# Side-chain replacements in a nanobody designed against bacterial acyl carrier protein

The target is a bacterial acyl carrier protein: MSDLKYELKKLIIEECEKDCKIEDIKDDEPLFGPDSVLELDSMDALQISMAIHKKYGLKTTDSKELRKIMESINTMEEYLRNNA

The starting nanobody, numbered sequentially along its chain, is: EVQLVESGGGVVQPGGSLRLSCAASGFVSDLDATYWYRQAAGIERELIAYIGSNGLTDYVDSVKGRFTISRDNSENTMYLQMNSLRAEDTGLYYCARLDVELWWNSDDPGRAWHWGQGTLVTVSS

All structures and binding effects here are computed rather than measured, and may be mistaken.

## 1. Leu56

For arginine in place of Leu56 in the binder's CDR2, the predicted verdict on binding is favorable. Leucine makes no lasting contact, whereas arginine forms a salt bridge with target Glu15 and hydrogen-bonds to its backbone. This pairing appears to outweigh the loss of packing between binder Asp58 and target Lys54. The variant becomes the parent sequence, on which further replacements are made.

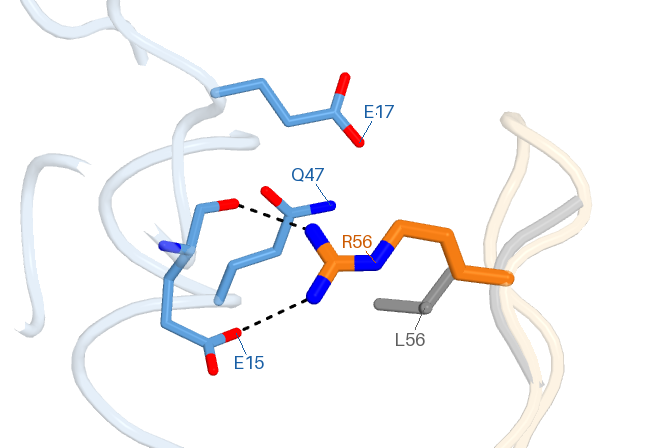
Arginine (orange) in place of Leu56 (gray), with target Glu15, Glu17 and Gln47 (blue) and the old binder superimposed on the new pose. Throughout, dashed lines are the polar contacts of just the one model drawn; the text follows the consensus of the predictions, so the two can differ.

## 2. Tyr50

The binder receives lysine in place of Tyr50 in CDR2, and the predicted outcome is a steep decline in binding. Tyrosine rests against target Met50, but with lysine the complex cannot be modelled reliably. A flexible, charged side chain is probably a poor substitute for a ring beside methionine. Tyr50 stays.

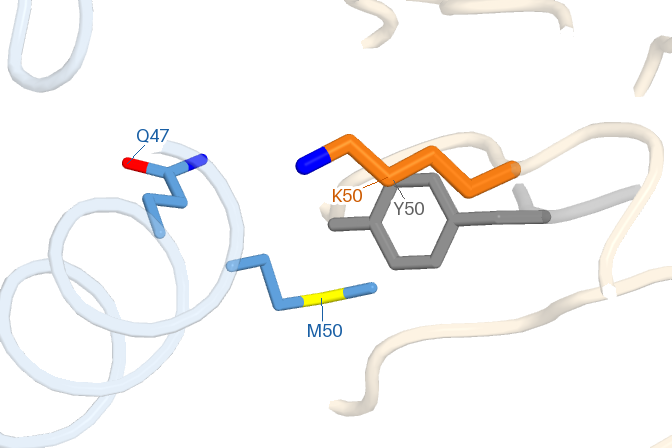
Lysine in place of Tyr50, with target Gln47 and Met50.

## 3. Tyr35

The expectation is that valine in place of Tyr35 in CDR1 leaves binding essentially unchanged. Valine loses the tyrosine's contact with target Met50, but binder Leu47 now meets that methionine, and the backbone of binder Ser106 hydrogen-bonds to target Arg67. These gains may offset the loss. The parent sequence keeps Tyr35.

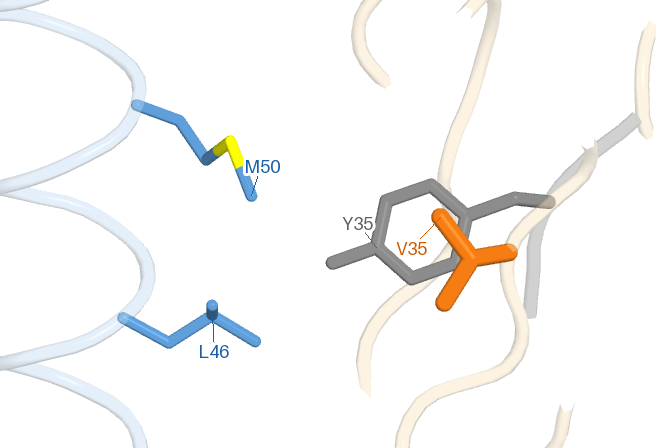
Valine in place of Tyr35, with target Leu46 and Met50.

## 4. Tyr50 and Asn105

With isoleucine in place of Tyr50 and aspartate in place of Asn105 in CDR3, the nanobody is predicted to bind far more weakly. The ring against target Met50 is removed, a negative charge replaces an amide that only grazes target Arg67, and no dependable pose emerges. Round 2 casts suspicion on the missing tyrosine, but the effects cannot be separated. Neither replacement is kept.

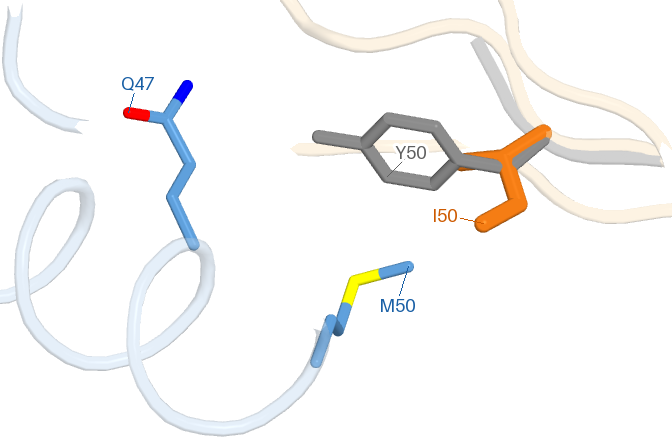
Isoleucine in place of Tyr50, superimposed on the earlier pose, with target Gln47 and Met50.

## 5. Trp104

With alanine in place of Trp104 in CDR3, interaction is expected to be strongly disfavored. Tryptophan lies among target Phe32, Ser42, Ala45, Ser63, Leu66, Arg67 and Met70, and its backbone hydrogen-bonds to Arg67. A methyl group presumably cannot fill this largely nonpolar site, and the variant's placement is uncertain. Trp104 is retained.

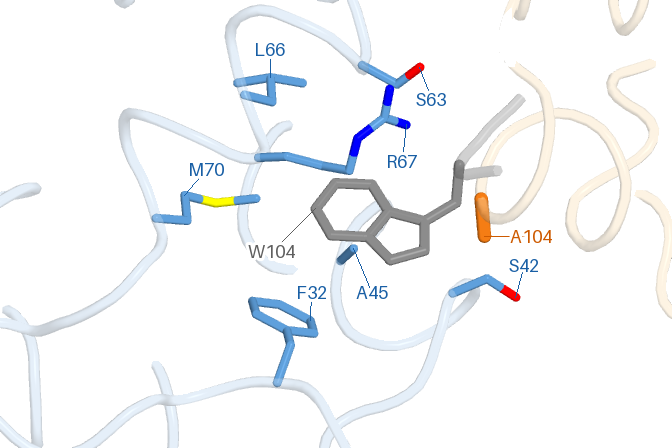
Alanine in place of Trp104, superimposed on the earlier pose, with target residues including Phe32, Leu66 and Met70.

## 6. Gly52

Phenylalanine in place of Gly52 in CDR2 yields a predicted gain in affinity. Glycine has no stable contact, while the new ring lies against target Met43, Leu46, Gln47 and Met50. Binder Asn54 also gains a hydrogen bond to target Gln47. Covering this mostly hydrophobic helical surface likely explains the gain, and Phe52 enters the parent sequence.

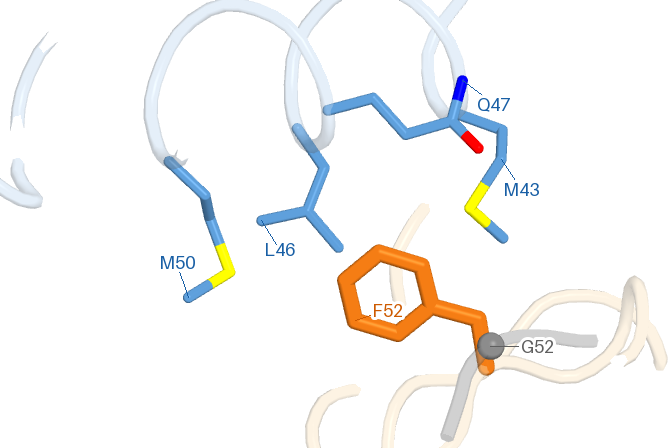
Phenylalanine in place of Gly52, with target Met43, Leu46, Gln47 and Met50.

## 7. Thr34

For methionine in place of Thr34 in CDR1, the computed verdict is neutral. Neither side chain engages the target consistently, which may explain the indifference, although binder Pro109 gains contact with target Lys64. The replacement is not carried forward.

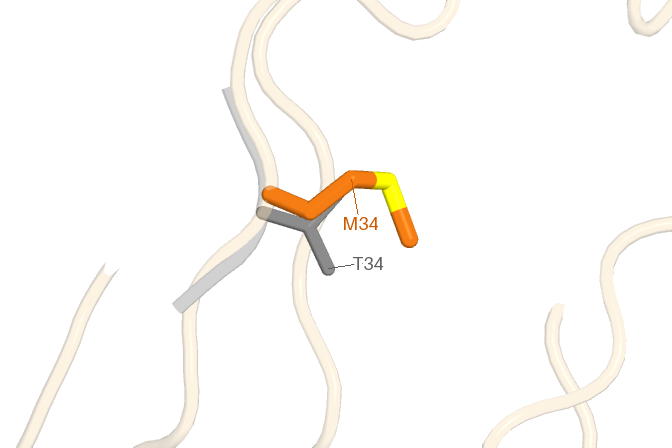
Methionine in place of Thr34, with no target residue near enough to draw.

## 8. Ser106

Proline is introduced in place of Ser106 in CDR3, with no appreciable change in predicted binding. Serine only skims target Ser63, Lys64 and Arg67. Proline settles against Arg67, but binder Phe52 loses contact with target Met50, so the effects may cancel. Ser106 remains.

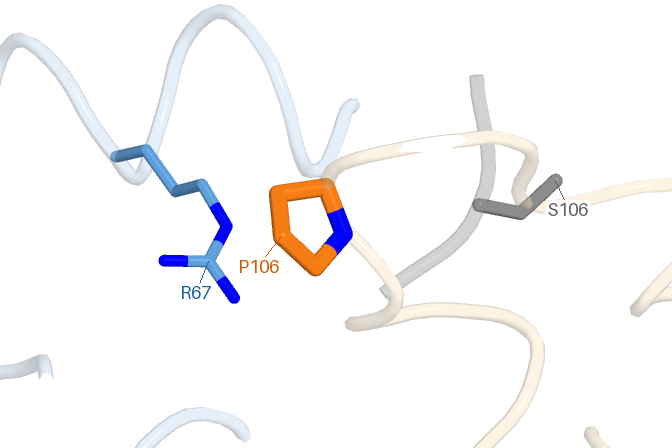
Proline in place of Ser106, with target Arg67 and the old binder superimposed on the new pose.

## 9. Trp104

Glutamine in place of Trp104 is expected to weaken binding greatly. No trustworthy arrangement of the complex is found. Glutamine is longer than alanine, but its polar amide seems unable to substitute for a broad indole against target Phe32, Leu66 and Met70. The parent sequence stands.

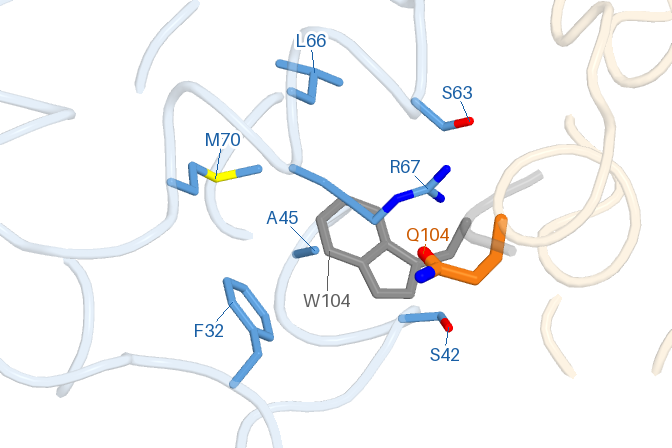
Glutamine in place of Trp104, with target residues including Phe32, Leu66 and Met70.

## 10. Asp107

With glutamine in place of Asp107 in CDR3, the nanobody is predicted to bind about as strongly as before. Both residues hydrogen-bond to target Lys64 through their backbone, so the side chain probably matters little. Binder Ser106 and Pro109 gain contacts with target Arg67 and Lys64, respectively, without evident benefit. Asp107 stays.

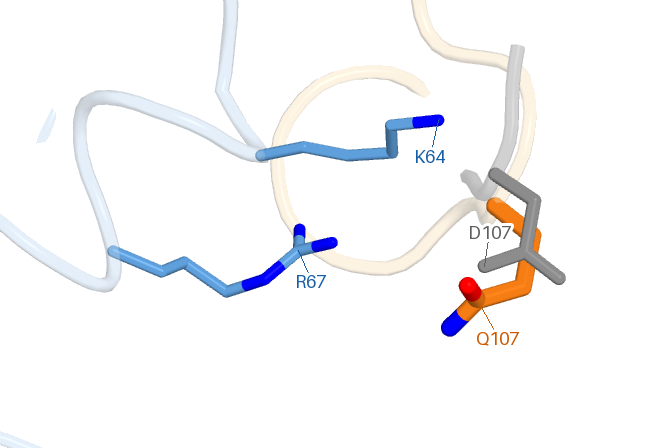
Glutamine in place of Asp107, with target Lys64 and Arg67.

## 11. Phe52

With asparagine in place of Phe52, the modelled interaction is heavily disfavored. The ring's packing on target Met43, Leu46, Gln47 and Met50 dwindles to glancing contact with Met43 and Gln47, and binder Asn54 loses its hydrogen bond to Gln47. Together with round 6, this suggests a need for a large nonpolar surface here. Phe52 is kept.

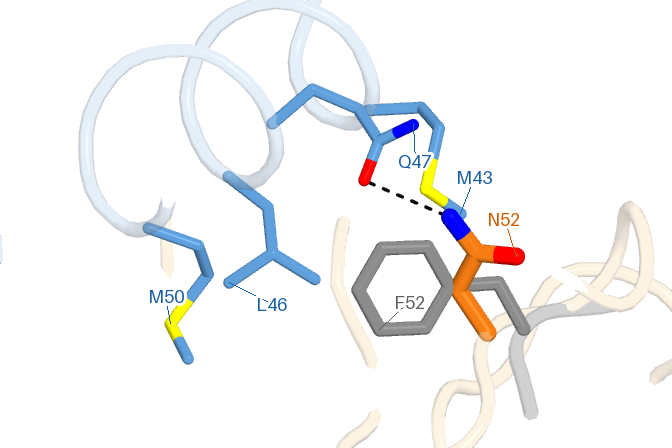
Asparagine in place of Phe52, with target Met43, Leu46, Gln47 and Met50.

## 12. Val100

Tyrosine in place of Val100 in CDR3 gives a large predicted loss of affinity. Both residues touch target Ser42, Met43 and Leu46, while binder Asn54 trades its hydrogen bond to target Gln47 for packing on Met43. The bulkier ring may disturb the fit, but the contacts alone do not explain so large a loss. Val100 remains.

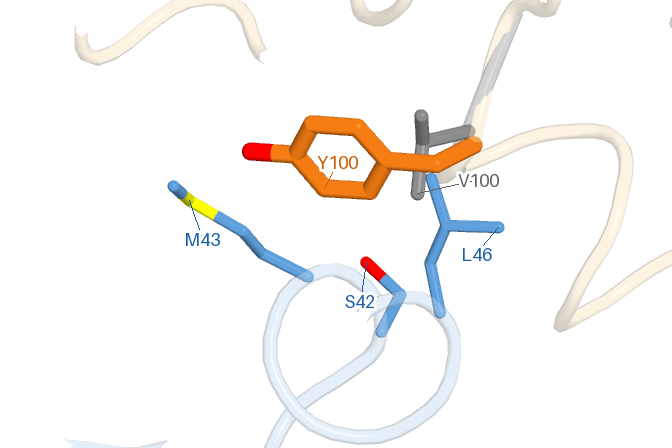
Tyrosine in place of Val100, with target Ser42, Met43 and Leu46.

## 13. Trp103

For glutamine in place of Trp103 in CDR3, the predicted verdict is very unfavorable. Tryptophan lies against target Ala45, Leu46, Ser63 and Leu66 and hydrogen-bonds to the backbone of Thr61. Glutamine preserves only the bond from its own backbone to target Ser63. New links from binder Ser106 to target Ser63 and binder Asp107 to target Arg67 apparently cannot compensate. The replacement is dropped.

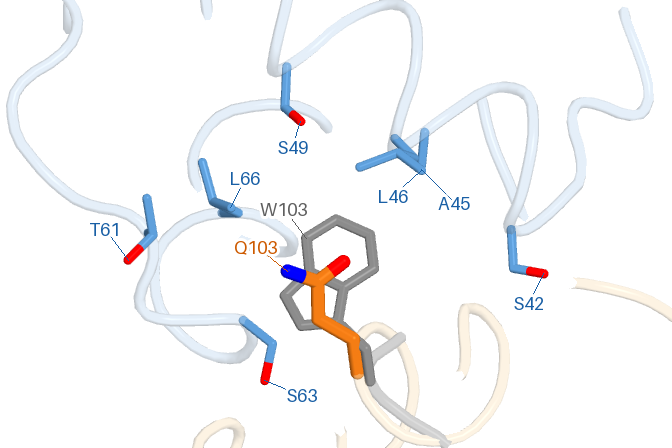
Glutamine in place of Trp103, with target residues including Ala45, Leu46, Thr61, Ser63 and Leu66.

## 14. Glu101

The binder receives aspartate in place of Glu101 in CDR3, and predicted binding hardly changes. The shorter carboxylate keeps the hydrogen bond to target Ser42, suggesting that either length serves. Binder Pro109 also gains contact with target Lys64. The parent sequence retains Glu101.

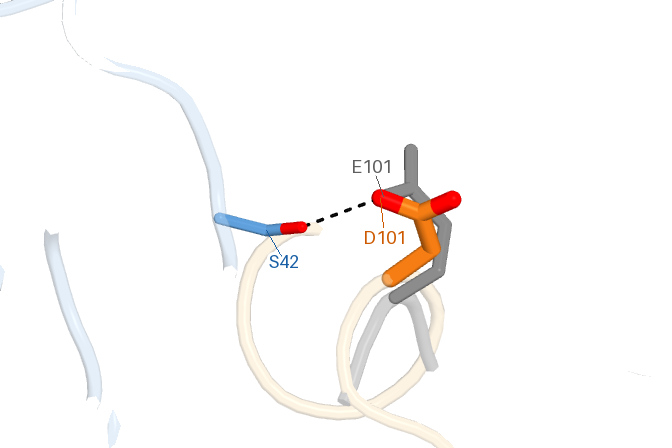
Aspartate in place of Glu101, with target Ser42.

## 15. Arg56 and Val100

The expectation is that histidine in place of Arg56, with leucine in place of Val100, weakens binding. Arginine forms salt bridges with target Glu15 and Glu17 in the parent sequence, whereas histidine holds no persistent contact. Leucine keeps valine's partners. Elsewhere, binder Tyr35 and Leu98 lose target Met50 and Leu46, respectively, while binder Asn54 gains target Met43. Lost charge pairing and added bulk could each contribute, and neither replacement is adopted.

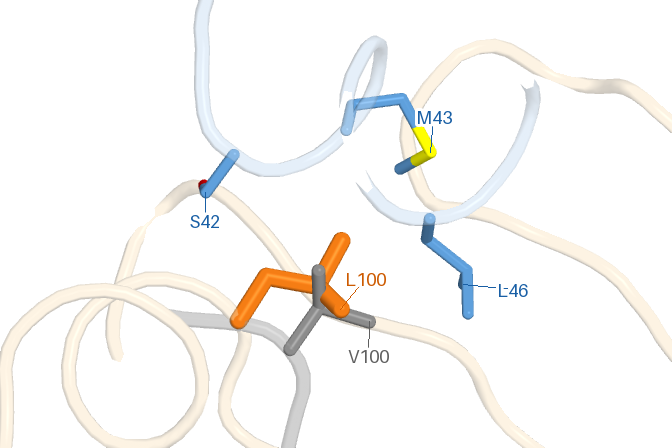
Leucine in place of Val100, with target Ser42, Met43 and Leu46.

## 16. Trp104

With leucine in place of Trp104, the nanobody is predicted to bind much more weakly. As with alanine and glutamine, the pose is unresolved. Hydrophobicity alone thus seems insufficient beside target Phe32, Leu66 and Met70, where the indole's size and flat shape probably count. Trp104 stays.

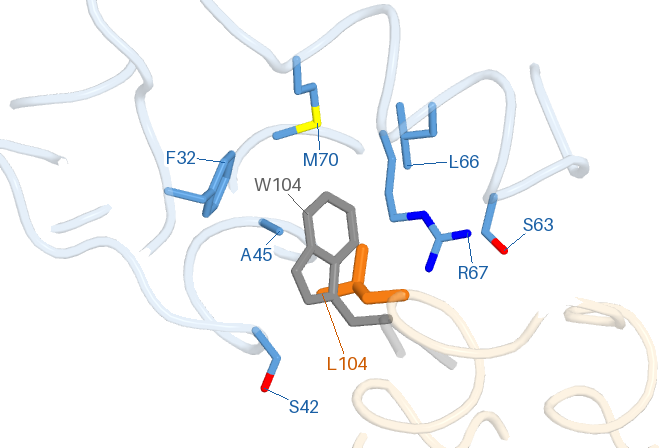
Leucine in place of Trp104, with target residues including Phe32, Leu66 and Met70.

## 17. Leu31 and Asp32

With lysine in place of Leu31 and asparagine in place of Asp32, both in CDR1, interaction is expected to be favored. Leucine only brushes target Ser42 and Met43, whereas lysine lies along Met43 and forms a salt bridge with target Asp41. Binder residue 32 stays marginal to Met43, and binder Ser106 and Pro109 gain contacts with target Arg67 and Lys64. The salt bridge and the removal of a nearby negative charge may both help, but neither is tested alone. Both replacements join the parent sequence.

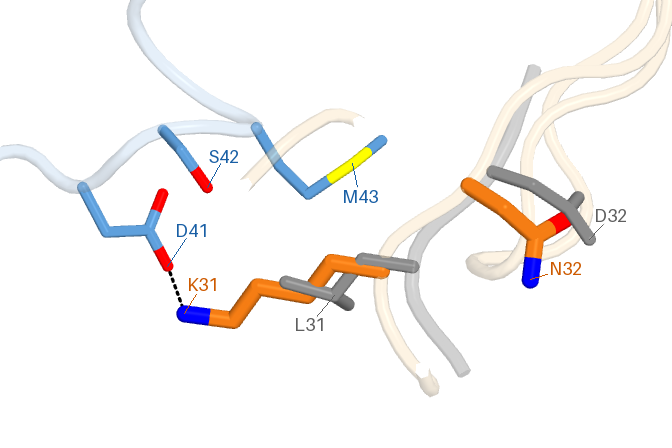
Lysine and asparagine in place of Leu31 and Asp32, with target Asp41, Ser42 and Met43.

## 18. Trp103

Threonine in place of Trp103 brings a large loss of predicted affinity. The variant cannot be placed on the target with confidence. A small polar side chain presumably can neither cover target Ala45, Leu46 and Leu66 nor reach the Thr61 backbone. Trp103 is retained.

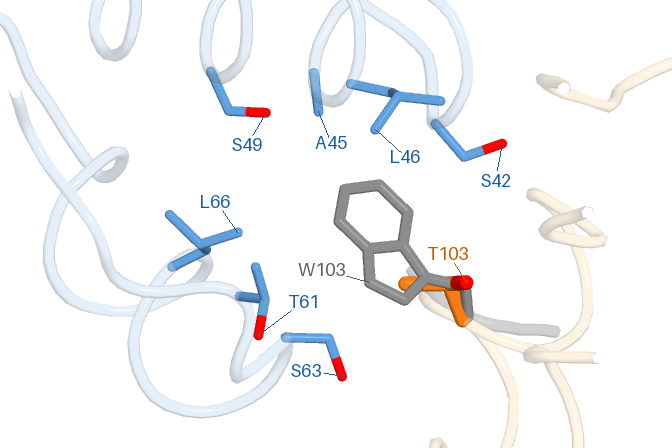
Threonine in place of Trp103, with target residues including Ala45, Leu46, Thr61 and Leu66.

## What the predictions favor

The best design of the series carries Lys31, Asn32, Phe52 and Arg56. Its interface is modelled with confidence, and its predicted binding is far better than that of the starting nanobody.

Its sequence is: EVQLVESGGGVVQPGGSLRLSCAASGFVSDKNATYWYRQAAGIERELIAYIFSNGRTDYVDSVKGRFTISRDNSENTMYLQMNSLRAEDTGLYYCARLDVELWWNSDDPGRAWHWGQGTLVTVSS

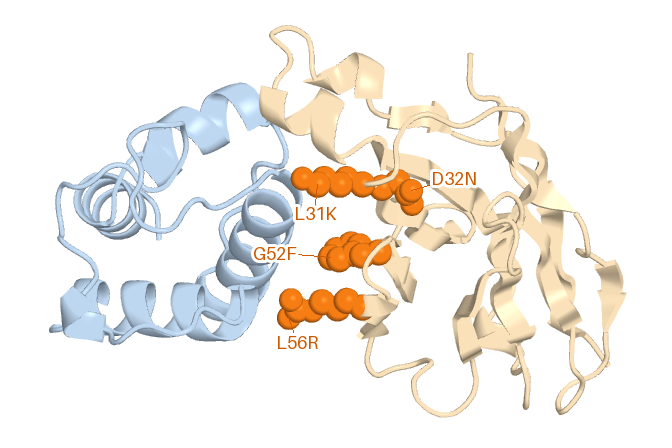
The whole final complex, with the target pale blue, the binder pale orange and side chains that differ from the start as orange spheres.

The predictions favor aromatic side chains over the target's nonpolar helical surfaces. Binder Trp103 covers target Ala45, Leu46 and Leu66, and binder Trp104 sits among target Phe32, Leu66 and Met70. Binder Phe52 spans the face from target Met43 to Met50, with binder Tyr50 also against Met50. Between these anchors, compact valine suits binder position 100. Charge pairing appears to add to this core, with long basic side chains at binder positions 56 and 31 facing target Glu15 and Asp41, although Lys31 is assessed only alongside Asn32.

Binder positions 34, 35, 101, 106 and 107 tolerate the replacements tried, without predicted benefit. The changes to avoid are smaller or polar substitutes for either tryptophan, loss of the ring at position 50 or 52, and a bulky ring at position 100.